Q: Which surface of the target does the binder cover?

A: The target is a Mov34/MPN/PAD-1 family protein from Clostridium. The binder, a helical minibinder of 92 residues, covers a tyrosine-rich patch of strands and helices bordered by loops, many of them charged. All structures and binding effects here are model predictions, not experimental findings.

Q: The target sequence is: MSITIDLENKKIKIEDSVINLMNSYKQVHEEDCEAGGILIGRENIDTGNVIIEYATEPCKKDKRERNYFHRKDKKHIEVYNNLYKKHNSIYAYIGEWHTHPEDYPTYSYIDINNWRRITRINSDKKKIYYHVIVGNKDLRIWEYNVKQIKRVY

The starting binder is: QDEEDEELEEMMEAFMEDMEQELDRLEELYGESLDDDTRERLRRMVENAQRRVQAQYSFDDYDLSEQEEVIAEIFAEVLEDLREVAEEKLAQ

A model of the two together, with the target as the first chain:
Amino acid sequence: MSITIDLENKKIKIEDSVINLMNSYKQVHEEDCEAGGILIGRENIDTGNVIIEYATEPCKKDKRERNYFHRKDKKHIEVYNNLYKKHNSIYAYIGEWHTHPEDYPTYSYIDINNWRRITRINSDKKKIYYHVIVGNKDLRIWEYNVKQIKRVY
Amino acid sequence: QDEEDEELEEMMEAFMEDMEQELDRLEELYGESLDDDTRERLRRMVENAQRRVQAQYSFDDYDLSEQEEVIAEIFAEVLEDLREVAEEKLAQ
Repeated sequence: MSITIDLENKKIKIEDSVINLMNSYKQVHEEDCEAGGILIGRENIDTGNVIIEYATEPCKKDKRERNYFHRKDKKHIEVYNNLYKKHNSIYAYIGEWHTHPEDYPTYSYIDINNWRRITRINSDKKKIYYHVIVGNKDLRIWEYNVKQIKRVY
Repeated sequence: QDEEDEELEEMMEAFMEDMEQELDRLEELYGESLDDDTRERLRRMVENAQRRVQAQYSFDDYDLSEQEEVIAEIFAEVLEDLREVAEEKLAQ
């Protein structure tokens, strides 16, 4: 099932193919490492509506541990660049996703620090990014910018 | 890290201003030939330039000069593409 989030002034949609991809990496076994990647989609600049249509998957050079994922493989960027060029520049970096081994996930201090780093170089400090964390029984979504973190799903 | 992030922030602001100025110049030169779809595409290309940088910047890379080179390359590519899109419409 796709996810549609109705916020006061905008709508956020995540396509079912993206949700299925992320859920396929759930850490259901003790040996499973965290997985993650970037979220790619379309944003209406005037309304803020977002459709997340693609996610990248863990790649060989990524650092993956039971409780840690670090995106290091440039293939994530190559996938995004190919989609961008193929589709007349309509696709954008929307944010990131990763898994947690617990049932009901929440962000860590490491996640907060990474989100702060990503948002600091924006020319528009109000620009919103999205982060999905996939637990074994729940999937949660946050909006963030340089000042605020807000759970939206 | 904070000082390097501030240098990248200043660089991003300068390039985004340059891109907005380029959009203004292209509108002045070619505006009678541009349709609304083309204007939308040009604006989207400028906004996506920043997003392309942020996708790259989220990469764990502490070498400031390498990041500055990638940012400059992205914006140079966008600048050339903006001109090509606008000039192609003039020829029609």

What does Asn48Gln do in the binder's second helix?

A: It is predicted to impair binding severely. Asn48 hydrogen-bonds to the backbone of target Ser89, whereas the glutamine mutant has no reliable placement. The amide is kept, so its longer reach may be the problem.

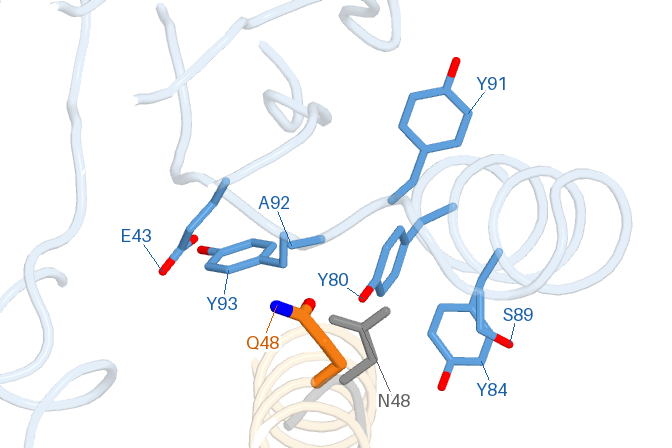
Asn48Gln near target Ser89 and Ala92, with the old side chain gray, the new one orange and target residues blue. These views use one predicted model apiece and draw its polar contacts as dashes; a bond that most other predictions lack is treated as absent in the text.

Q: And Asn48Met?

A: Computed binding goes down sharply, and the docking is uncertain. Methionine is longer than asparagine and lacks its amide, so it probably cannot replace the bond to target Ser89.

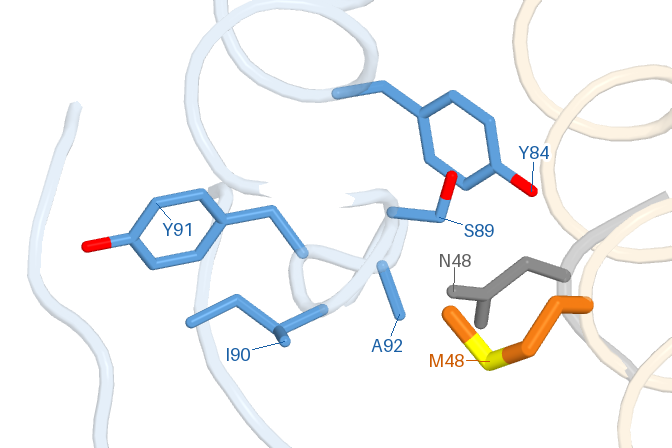
Asn48Met with target Tyr84, Ser89 and Ala92.

Q: What about Glu6Tyr, in the first helix?

A: Predicted binding is essentially unchanged. Glu6 only grazes target Arg120, and tyrosine makes no lasting contact, so this position seems to contribute little.

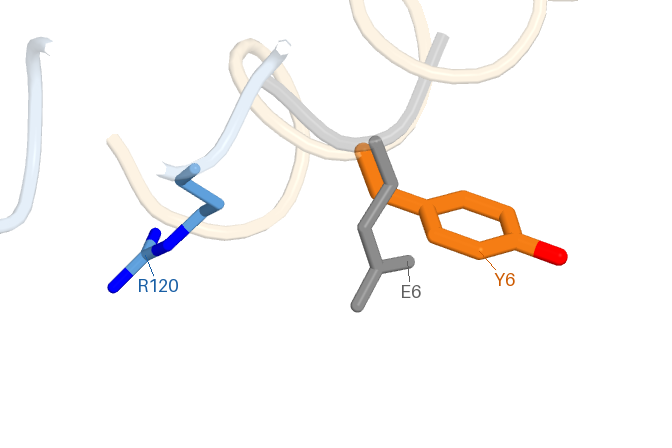
Glu6Tyr with target Arg120.

Q: How does Leu8Trp fare in the same helix?

A: It is a poorer predicted binder. Leu8 just brushes target Ile121, and with tryptophan the binder's position becomes uncertain. The large ring may not fit there.

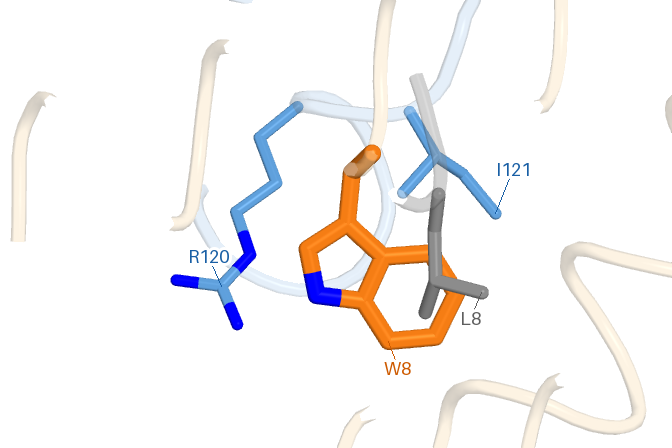
Leu8Trp with target Arg120 and Ile121.

Q: What happens with Asn48Val?

A: The mutant is far inferior by the score, with no dependable binding mode. Valine's side chain cannot hydrogen-bond to target Ser89. Taken with glutamine and methionine, this suggests the site favors a short polar group.

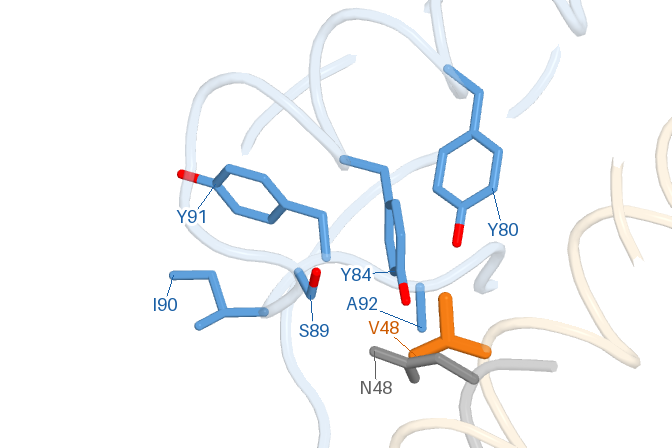
Asn48Val with target Tyr84, Ser89 and Ala92.

Q: And Met45Asp, a turn earlier?

A: It is predicted to destabilize the complex greatly. Met45 lightly touches target Tyr84 and Ser89, and the mutant finds no clear placement. Such faint contacts hardly explain the loss, though aspartate may weaken the helix or be costly to bury.

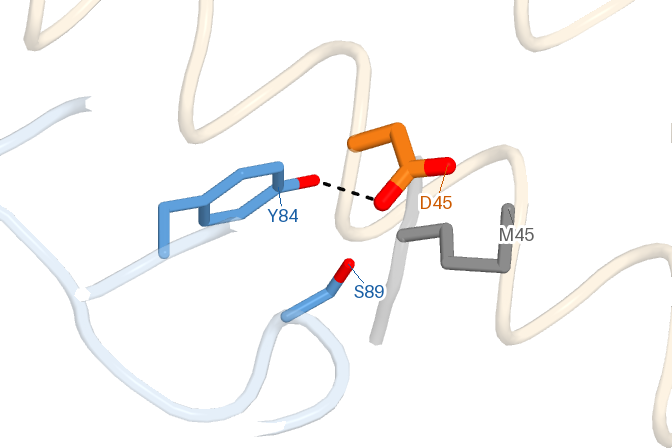
Met45Asp with target Tyr84 and Ser89.

Q: What does Gln50Leu do?

A: Computed binding falls steeply. Gln50 hydrogen-bonds to both the backbone and side chain of target Ser123. Leucine can do neither, which plausibly explains why the modelled docking becomes unreliable.

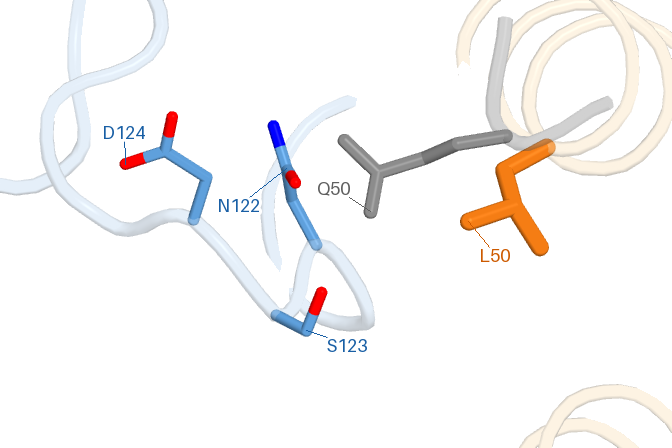
Gln50Leu with target Asn122, Ser123 and Asp124.

Q: How about Leu8Tyr?

A: This is a much poorer predicted binder, without a trustworthy placement. As with tryptophan, an aromatic ring may be ill-shaped for leucine's spot beside target Ile121, although so light a contact offers little evidence.

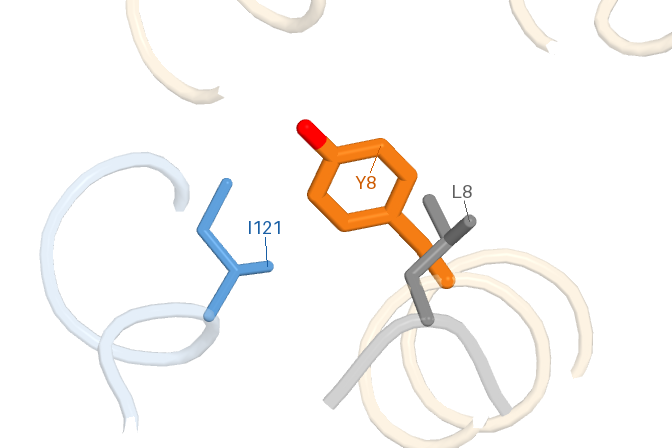
Leu8Tyr with target Ile121.

Q: What about Ala55Thr, late in the second helix?

A: It is predicted to impair binding heavily. Ala55 rests against target Tyr80 and Tyr93, while the threonine mutant cannot be placed with confidence. Threonine branches next to the backbone and carries a hydroxyl, which may suit neither the helix nor these rings.

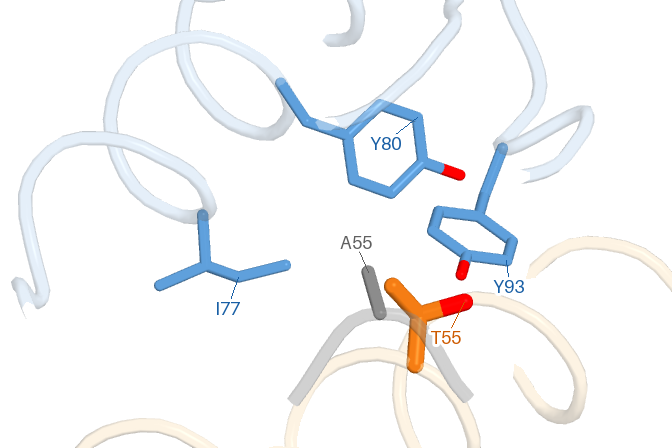
Ala55Thr with target Ile77, Tyr80 and Tyr93.

Q: And its neighbor, Gln54Ala?

A: Computed binding goes up, making this the best design so far. Alanine keeps glutamine's contacts with target Tyr93 and Tyr129 but gives up the hydrogen bond to Asn122. Binder Leu8 now sits against target Ile121, and binder Gln50 touches Lys127 and bonds to the Asp124 backbone. The smaller side chain may let the helices settle more snugly.

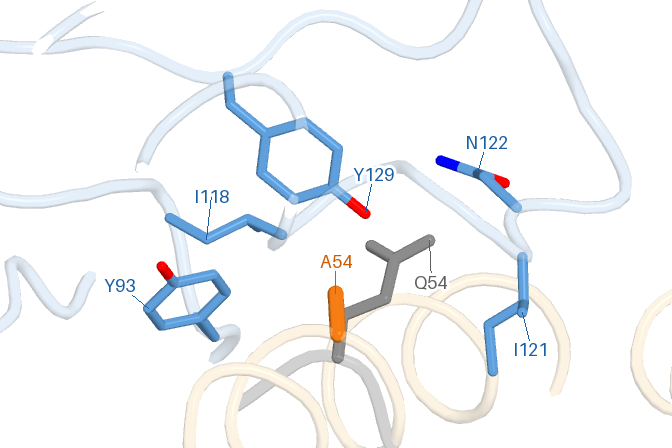
Gln54Ala with target Tyr93, Asn122 and Tyr129.

Q: With Ala54 carried forward, what does Asp61Asn do in the third helix?

A: It is predicted to destabilize the complex substantially. Asp61 forms a salt bridge with target Lys72, and the mutant has no convincing placement. Asparagine has nearly the same shape, so the lost charge is the likely cause.

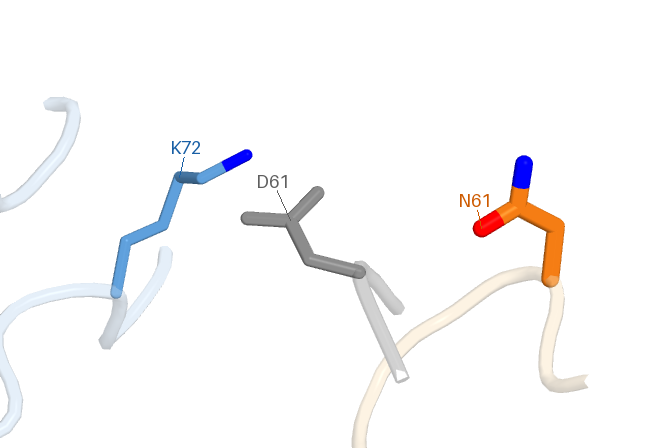
Asp61Asn, laid onto the earlier design's pose, with target Lys72.

Q: And Arg41Trp, in the second helix?

A: By the score it is far inferior to the best design so far. Arg41 lies against target Asn88 and hydrogen-bonds to its backbone. The mutant's docking is uncertain, perhaps because a rigid ring cannot reproduce that long polar reach.

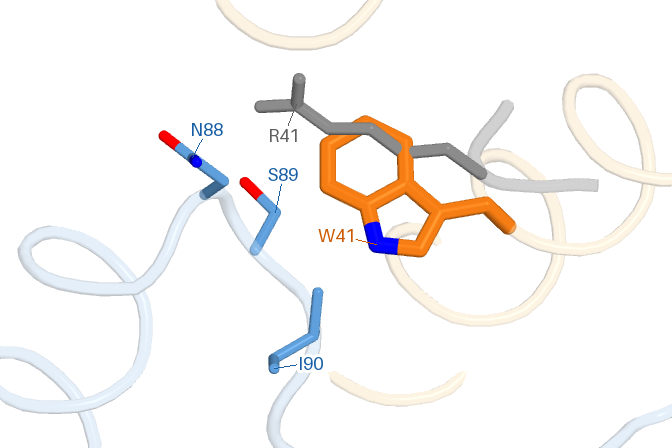
Arg41Trp, laid onto the earlier design's pose, with target Asn88, Ser89 and Ile90.

Q: What happens with Glu47His?

A: It is predicted to improve binding and joins Ala54 in the best design so far. Glu47 touches target Ile45 and forms a salt bridge with Lys127. Histidine keeps the Ile45 contact, leans on target Glu43 and hydrogen-bonds to both Glu43 and Lys127. Able to donate and accept, it may suit this mixed-charge spot better than an acid. Binder Gln50 also trades its bond to target Asp124 for one to Lys127, and binder Gln67 bonds to target Arg120.

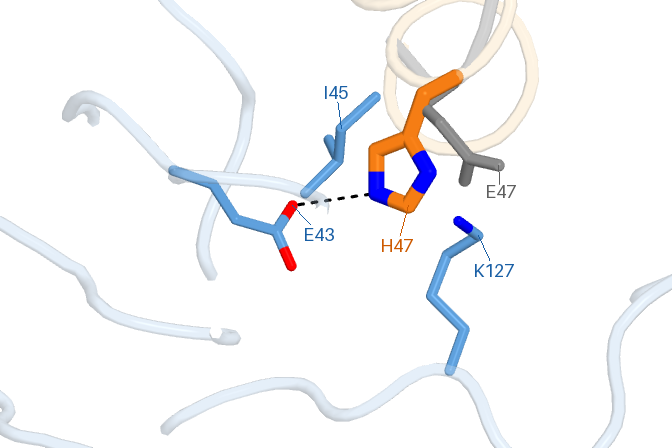
Glu47His with target Glu43, Ile45 and Lys127.

Q: What about adding Glu40His?

A: Computed binding stays about level, so Glu40 is kept. Histidine removes a negative charge near target Asp46 but only skims Ile45 and Asp46, and the bond from binder Gln67 to target Arg120 disappears. These effects may cancel, or simply be small.

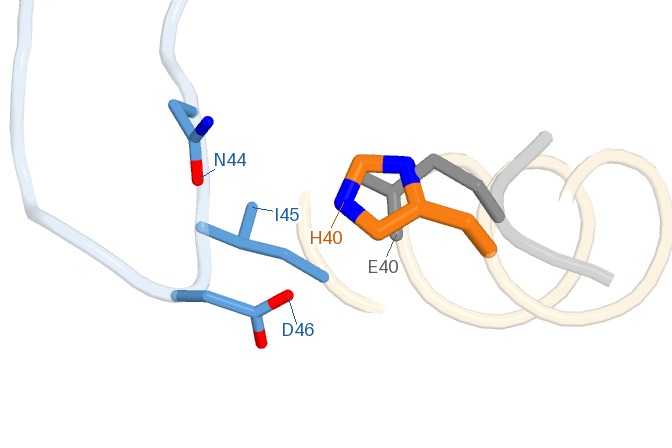
Glu40His with target Asn44, Ile45 and Asp46.

Q: How does Arg51Gln fare?

A: It is a far poorer predicted binder. Arg51 forms a salt bridge with target Glu43, bonds to the backbones of Tyr93 and Ile128, and lies along Tyr93, Lys127 and Tyr129. Glutamine touches Ala92 and Tyr93 and bonds to Tyr129, while contacts elsewhere shift both ways. Losing the salt bridge and backbone bonds apparently outweighs removing a positive charge near Lys127.

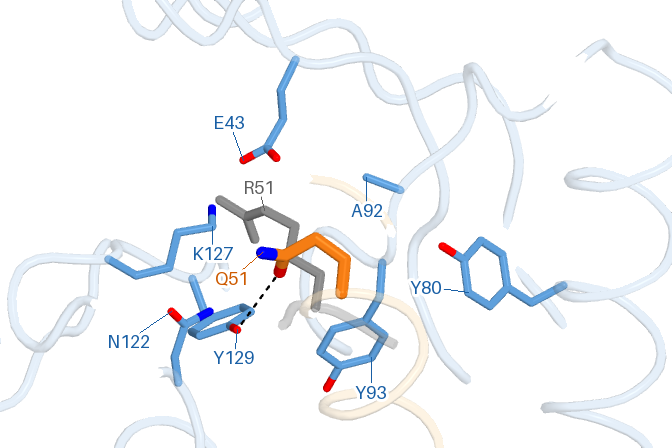
Arg51Gln with target Glu43, Tyr93, Lys127 and Tyr129.

Q: And Ala55Met?

A: It is predicted to stabilize the complex and becomes the best design so far. In the design it replaces, Ala55 touches target Tyr93 and bonds through its backbone to Arg71. Methionine keeps both and reaches Ile38, Ile77 and Tyr80. Binder Arg52 gains a bond to target Tyr84, and binder Asp5 meets Ile121, while His47 no longer leans on Glu43. Unlike threonine, tried before Ala54 and His47 were present, this flexible, unbranched side chain seems to fill a hydrophobic pocket.

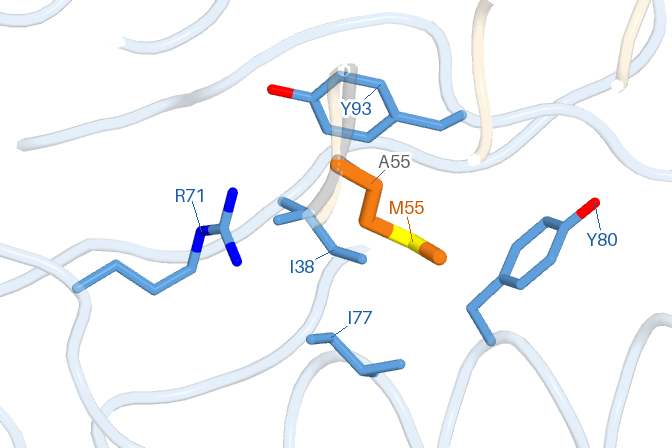
Ala55Met with target Ile38, Arg71, Ile77, Tyr80 and Tyr93.

Q: Which design is best overall?

A: Glu47His/Gln54Ala/Ala55Met, a far better predicted binder than the start, with a confidently modelled interface.

Its sequence is: QDEEDEELEEMMEAFMEDMEQELDRLEELYGESLDDDTRERLRRMVHNAQRRVAMQYSFDDYDLSEQEEVIAEIFAEVLEDLREVAEEKLAQ

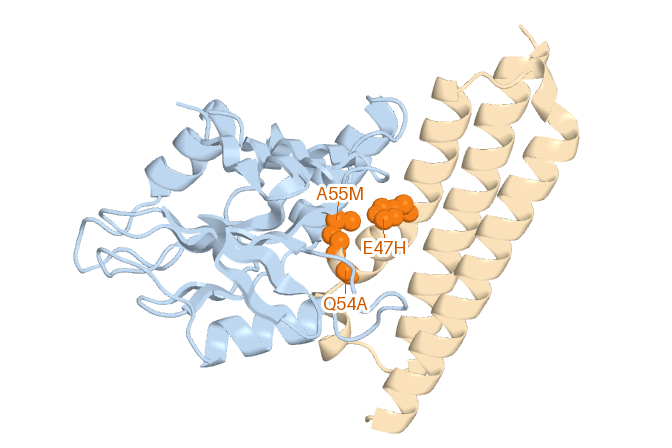
The final complex, with the target pale blue, the binder pale orange and the side chains that differ from the start as orange spheres.

Q: What does this target want from a binder?

A: The predictions favor an interface carried mainly by the second helix. At its center, they prefer small Ala54 against target Tyr93 and Tyr129, and long, nonpolar Met55 among target Ile38, Ile77, Tyr80 and Tyr93.

Around that core they favor well-matched polar groups: Arg51 for target Glu43 and the nearby backbone, His47 between Glu43 and Lys127, Gln50 for Ser123, Arg41 for Asn88, and acidic Asp61 for Lys72. Short, polar Asn48 is also preferred, although it ends up against target Ala92 without its original hydrogen bond.

They disfavor aromatic rings at binder positions 8 and 41, aspartate at 45, longer or nonpolar replacements at 48, leucine at 50, threonine at 55, and loss of charge at 51 or 61. The mutations tried at peripheral positions 6 and 40 make little predicted difference.